Designing a minibinder against a Lactobacillus tRNA methyltransferase

The target is a TrmA family tRNA (uracil-5-)-methyltransferase from Lactobacillus, or possibly one domain of it. Its binding site combines a strand open to backbone pairing, a neighbouring helix with several hydrophobic side chains, and surrounding loops.

Target sequence: MNNFVTTNSDIEKVLFGVRDTLSELDVSVYDPDTNTGFVRDIDVRRSETNDGMIITLVTHNKDDVKLLELSGLITEKFHNVNGIVLNFKPHKTNEIFGKENIPVWGNDFIEDEINGVSFKILPKSFFQPNGGQLKTIVEKL

Starting binder, 66 residues: EYGYPVMFLFNDGRSVIFYKDDYDENDNPLFSAALVYDPDGNLIEYEDLENMSEDELEDYARKLLQ

Predicted starting complex, target first:
């Protein structure tokens, strides 16, 4: 078994947890050959400072009837999830992320701190493939 | 630094996780590995990537799983 995955094991646990929950609820996976289905990809961002996570589901549609139940099961399984967003990608493009993020649960950011500077880190999107950073009010004492 | 993974889902139940570990001159992520998992979460395939760009991943994953 390849052990390099263990360097990101908390993120992988959430990735597989979300995947398993999608399967449990029979949430469809997008099929580009038929242009049908809902979820394309799962992205997870984790704070280096506090273990908080934001989950982005890259989806073909802006909604699904099972989203409320899905978010409930995910947040029950993983208490350090700060938020769940949908990244709406309706078109067949080479980019991973679509242009619009739609909040589903909780916050659409996580917080991190580097060298005493606090940031809000936003989920990835087409315009910000590495995610966005918003500098919060810095309280230097 | 070791990059954040992204997981691609496929309708046959397999998944591909891509890991990034670098960025190009325009701050676009470059990916270094693709790991294929079966529906039960077992690793069934591993591929080294040589600085693969983000816009190549979907086509690569589709070809890898054919």
């Amino acid at each position: 078994m390849n052990n390099f995955v263990t360097t990101n094991s908390d993120i992988e646990k959430v990735l597989f947890g979300v995947r398993d929950t999608l399967s449990e609820l029979d949430v469809s996976v997008y099929d580009p050959d038929t242009n049908t289905g809902f979820v394309r990809d799962i992205d997870v961002r984790r704070s280096e400072t506090n273990d908080g996570m934001i989950i982005t589901l890259v989806t073909h549609n802006k909604d699904d009837v099972k989203l409320l139940e899905l978010s409930g099961l995910i947040t029950e399984k993983f208490h350090n999830v700060n938020g769940i967003v949908l990244n709406f990608k309706p078109h067949k493009t080479n980019e991973i992320f679509g242009k619009e993020n739609i909040p589903v649960w909780g916050n659409d950011f996580i917080e991190d701190e580097i060298n005493g500077v606090s940031f809000k880190i936003l989920p990835k999107s087409f315009f910000q493939p590495n995610g966005g950073q918003l500098k919060t009010i810095v309280e230097k004492l | 630094e070791y990059g954040y993974p992204v997981m691609f889902l496929f309708n046959d139940g397999r998944s591909v996780i891509f890991y990034k570990d670098d960025y190009d001159e325009n701050d676009n992520p470059l990916f270094s590995a693709a790991l294929v998992y079966d529906p039960d979460g077992n690793l069934i395939e591993y591929e080294d990537l040589e600085n693969m760009s983000e816009d190549e991943l979907e086509d690569y994953a589709r070809k890898l799983l054919q």

All structures and binding outcomes here are predicted, not measured. Each round mutates the parent, meaning the best binder so far.

What is the predicted effect of Y to L at position 4 and L to V at position 9? Greatly impaired binding, so the parent stays. Both lie in the binder's first strand, where Y4 hydrogen-bonds to target R46 and E48, and L9 nestles among target R19, V29, V39 and I42. Smaller side chains may sacrifice both footholds, but the variant cannot be placed reliably.

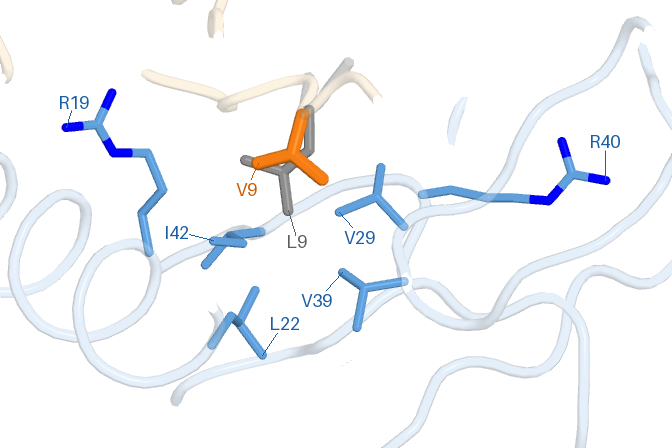
L to V at position 9 near target R19, V29 and I42, with the old side chain gray, the new one orange and target residues blue. Each close-up shows one of several predicted models, with close polar atoms joined by dashes; only those that persist from model to model count as bonds in the text.

After F to S at position 10, Y to T at 19, Y to M at 37 and P to W at 39, is binding tighter or weaker? Far weaker, the prediction suggests. In the parent, binder Y19 hydrogen-bonds to target E12 and binder Y37 rests on target F16. Losing these rings could loosen the hold on the helix, though no dependable complex emerges to confirm it.

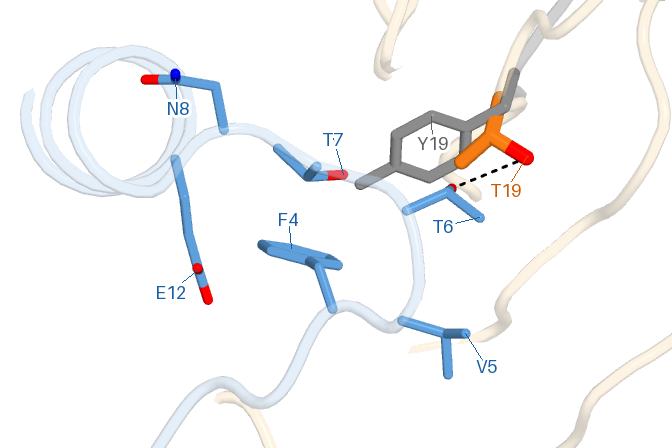
Y to T at position 19, near target N8 and E12.

Would L to A at position 9 and E to I at position 54 change binding? Yes, it is predicted to be much weaker, with no clear binding arrangement. Alanine probably cannot fill the hydrophobic space that leucine occupies, but binder E54, on the helix against target I96, changes too.

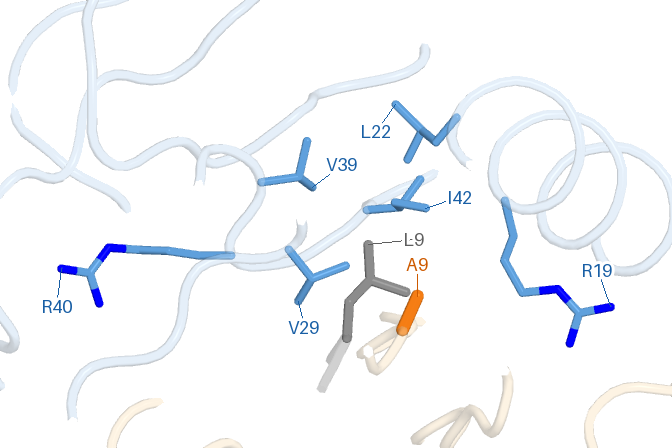
L to A at position 9, near target V29, V39 and I42.

Is Y to F at position 4 with Y to K at position 19 beneficial, detrimental or neutral? Detrimental, as modelled. Position 4 loses its hydroxyl and its hydrogen bonds, and meets target I96 instead. Binder K19, in the second strand, keeps none of tyrosine's contacts, although its charge might seem to suit target E12.

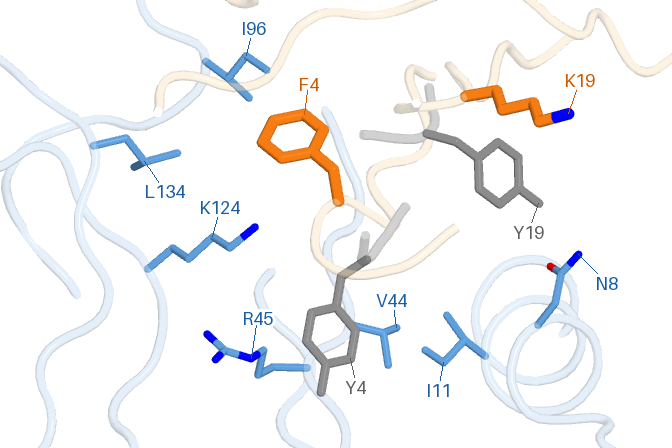
Y to F at position 4 and Y to K at position 19, with target N8, R45 and I96.

If only gains in binding are worth keeping, does L to E at position 9 with D to K at position 40 qualify? It does not; predicted binding falls sharply, and the binder's placement becomes uncertain. Binder D40 only grazes target R19, so the likelier cause is putting a charge into leucine's largely hydrophobic pocket.

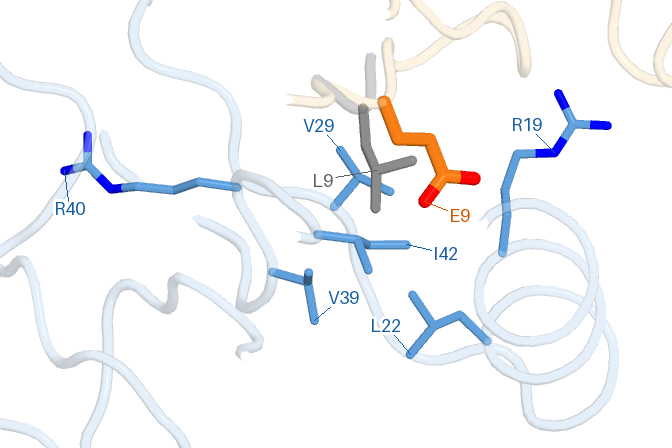
L to E at position 9, with the variant laid onto the parent's pose, near target R19, V39 and I42.

How does binding respond to P to A at position 5 and N to Q at position 11? It is predicted to improve greatly, and this becomes the parent. Proline touches target I11 and L15 but has no backbone NH to donate. Alanine has one, and pairs with the backbone of target V44. The binder shifts, its G3 pairs with target R46, and its loop residue Q11 hydrogen-bonds to the backbone of target V29 instead of to D31. Longer strand pairing plausibly explains the gain, though neither mutation is tested alone.

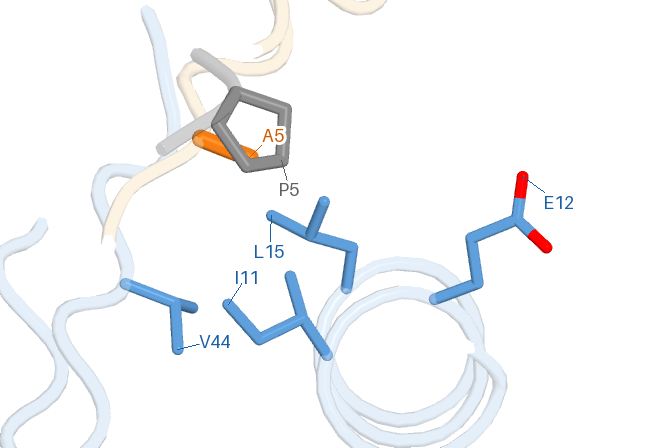
P to A at position 5, near target I11, L15 and V44.

With D to A at position 38, Y to E at 46, E to R at 54 and E to I at 58, does the binder hold more or less tightly? Much less tightly, by prediction. The parent's Y46 hydrogen-bonds to target N2, and its E54 lies against target I96. Lost contacts or redistributed charge could be responsible, but the modelled complex is too uncertain to tell.

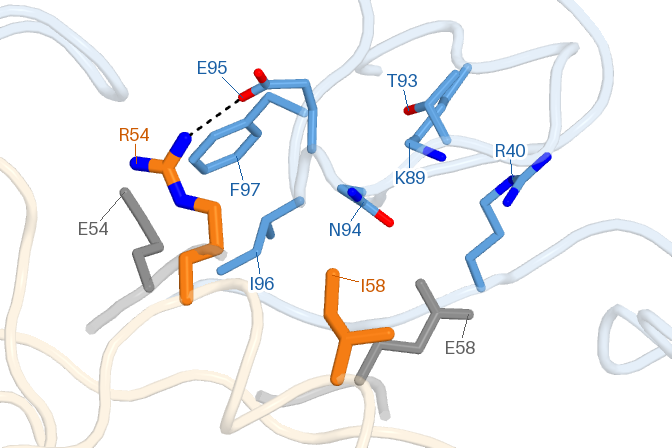
E to R at position 54 and E to I at position 58, near target K89 and I96.

Would G to F at position 3, V to I at 6 and F to Y at 10 make any difference? Yes, computed binding is stronger, and all three carry forward. Binder F3 keeps glycine's backbone pairing and lays its ring against target R46 and E48, which may help by burying more surface. Position 6 keeps target D41 but loses I96, while position 10 stays peripheral.

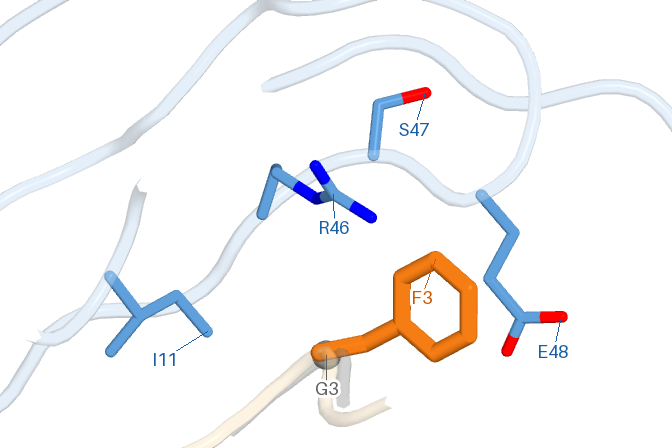
G to F at position 3, near target R46 and E48.

Which describes A to Y at position 5 with Y to V at position 46: beneficial, detrimental or neutral? Strongly detrimental, in the prediction. Binder Y5 keeps the backbone pairing and adds contacts with target T6, N8, I11 and L15. However, position 46 lets go of target V5, and a salt bridge to target R46 disappears. The bulky ring may crowd the interface, though the contacts do not explain so large a fall.

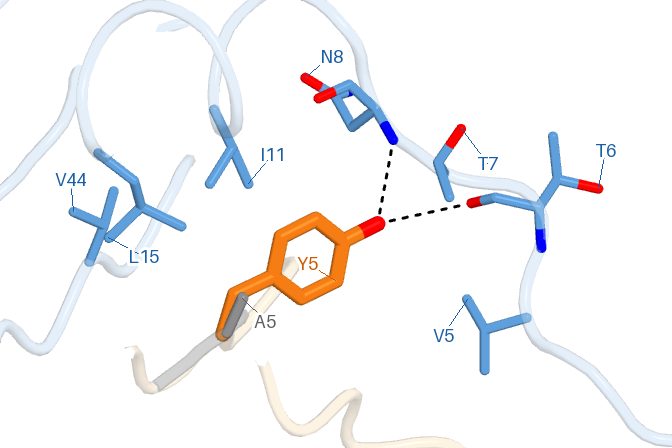
A to Y at position 5, near target N8, I11 and L15.

On a budget that covers only improvements, do S to T at position 15, K to Q at 20, S to G at 32 and Y to R at 46 earn a place? They do; predicted binding rises, making this the parent. None of the new side chains engages the target firmly, so the cause is unclear. It may be indirect, since binder Y4 now reaches target K124 and binder I6 reaches target D43.

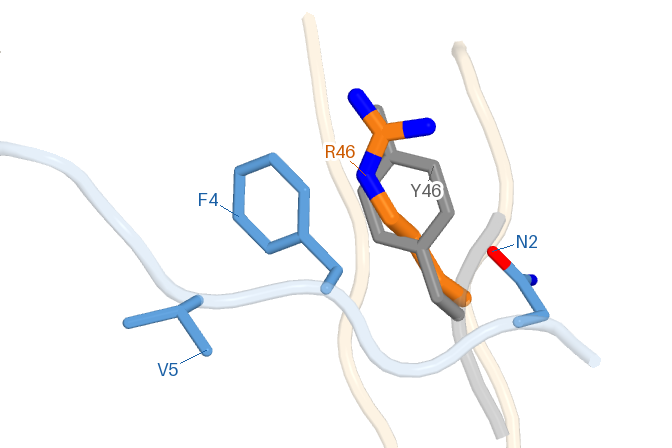
Y to R at position 46, near target N2, F4 and V5.

What comes of Q to M at position 11, G to F at 41 and E to I at 54? Impaired binding, as computed. Binder F41 gains contact with the target helix, and binder I54 trades target K124 and L134 for I96 and F97. Methionine loses glutamine's hydrogen bond to target V29, a cost the added hydrophobic contact may not repay.

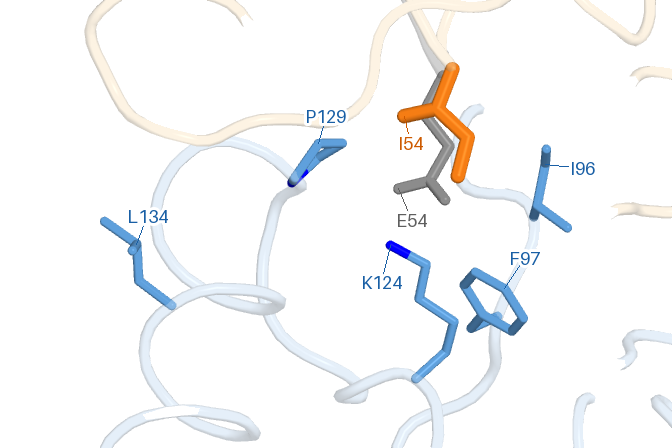
E to I at position 54, with target I96, F97, K124 and L134.

After Y to I at position 10, Y to R at 23, P to G at 29 and R to Q at 46, is binding stronger or weaker? Weaker, the model suggests. Binder R23 forms salt bridges with target E48 and D112 but also approaches the positive target R45, while glycine loses proline's contact with target K124. The binder shifts, and its M7 and F8 lose packing against target I42 and I96 respectively, perhaps outweighing the gains.

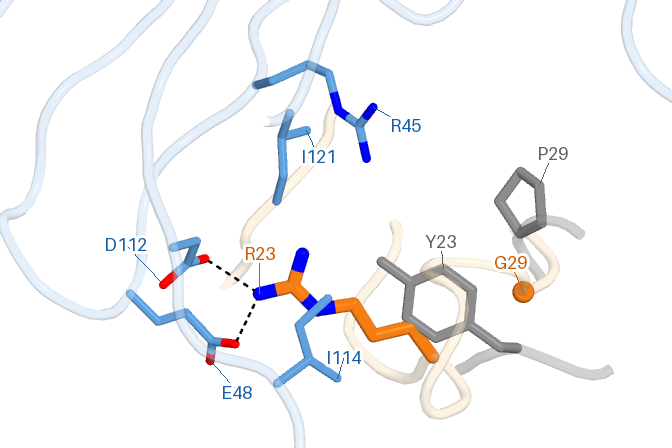
Y to R at position 23 and P to G at position 29, with the old binder laid onto the new pose, near target R45, E48 and D112.

Would E to D at position 1 and L to G at position 9 bind differently from the parent? Yes, more weakly in the prediction. Binder D1 gains a salt bridge to target R46, but glycine gives up leucine's pocket contacts and its backbone bond to target R40. The emptied pocket is the likely cost.

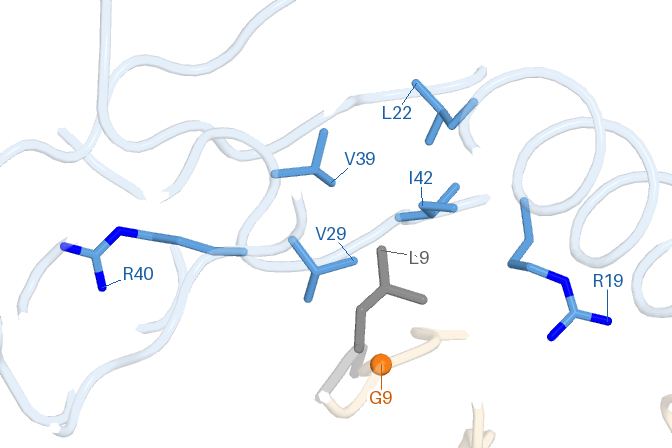
L to G at position 9, near target V29, R40 and I42.

Is A to L at position 5 with Y to F at 19 and E to Q at 54 helpful, harmful or neutral? Harmful to predicted binding. Binder L5 reaches target I11, E12 and L15, binder F19 meets target E12, and position 54 moves to target I96. Meanwhile, binder Y4 and I6 lose contacts with the target strand, again suggesting that bulk at position 5 disturbs its neighbours.

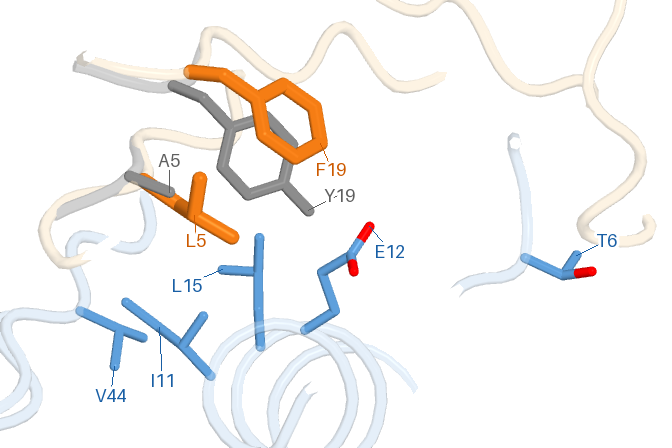
A to L at position 5 and Y to F at position 19, near target I11, E12 and L15.

If a variant must improve binding to be kept, does one with G to D at position 13, L to N at 35, P to S at 39 and D to L at 55 qualify? It does not; predicted binding is flat. Position 13 still bonds to target R19 through its backbone, while position 39 loses a similar bond. New contacts, including binder L55 against target E95, may simply offset that loss.

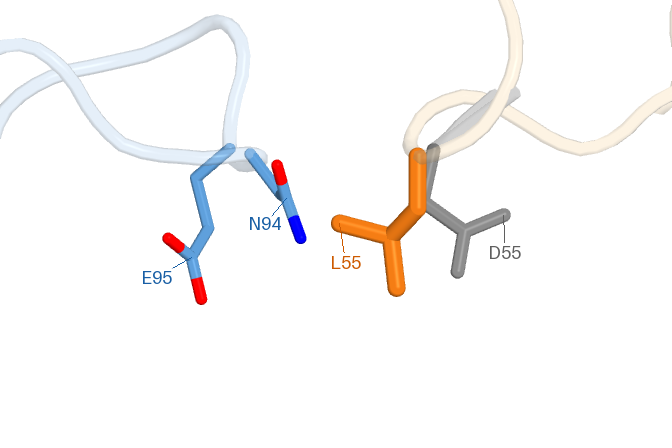
D to L at position 55, near target N94 and E95.

What is the outcome of Y to F at position 4 and Q to K at position 11? Essentially unchanged binding is predicted, so the parent stays. Phenylalanine loses the hydrogen bond to target D43 but still lies along target D43, V44 and R45. Lysine exchanges glutamine's hydrogen bond for a salt bridge with target D31. The effects may be small, or may cancel.

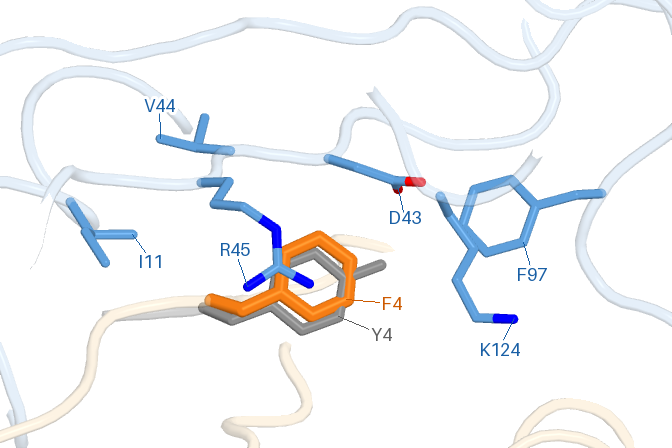
Y to F at position 4, near target D43, V44 and R45.

The best design comes from the tenth round and is predicted to bind far better than the start. Its new residues are F3, A5, I6, Y10, Q11, T15, Q20, G32 and R46.

Final sequence: EYFYAIMFLYQDGRTVIFYQDDYDENDNPLFGAALVYDPDGNLIEREDLENMSEDELEDYARKLLQ

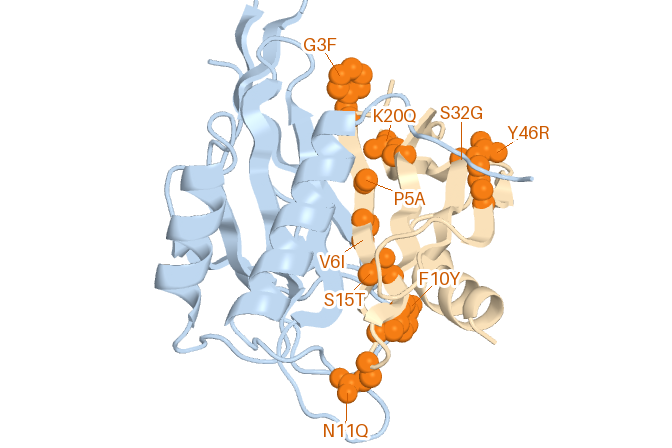
The final complex, with the target pale blue, the binder pale orange and side chains that differ from the start as orange spheres.

For this target, the predictions favor a binder strand whose positions 3, 5, 7 and 9 pair with the backbone of target R46, V44, I42 and R40. They favor aromatic rings at binder positions 3 and 4, a small residue with a free backbone NH at 5, and leucine at 9. Position 11 appears to suit a long polar side chain near target D31. Binder M7 and I17 cover target L15 and F16, and binder F8 and L57 cover target I96, though these hydrophobic contacts are never tested by mutation.

Because mutations come in groups, each preference is an inference. The predictions argue against proline or bulk at position 5, a smaller or charged residue at 9, and new peripheral contacts that come at the expense of packing along the paired strand.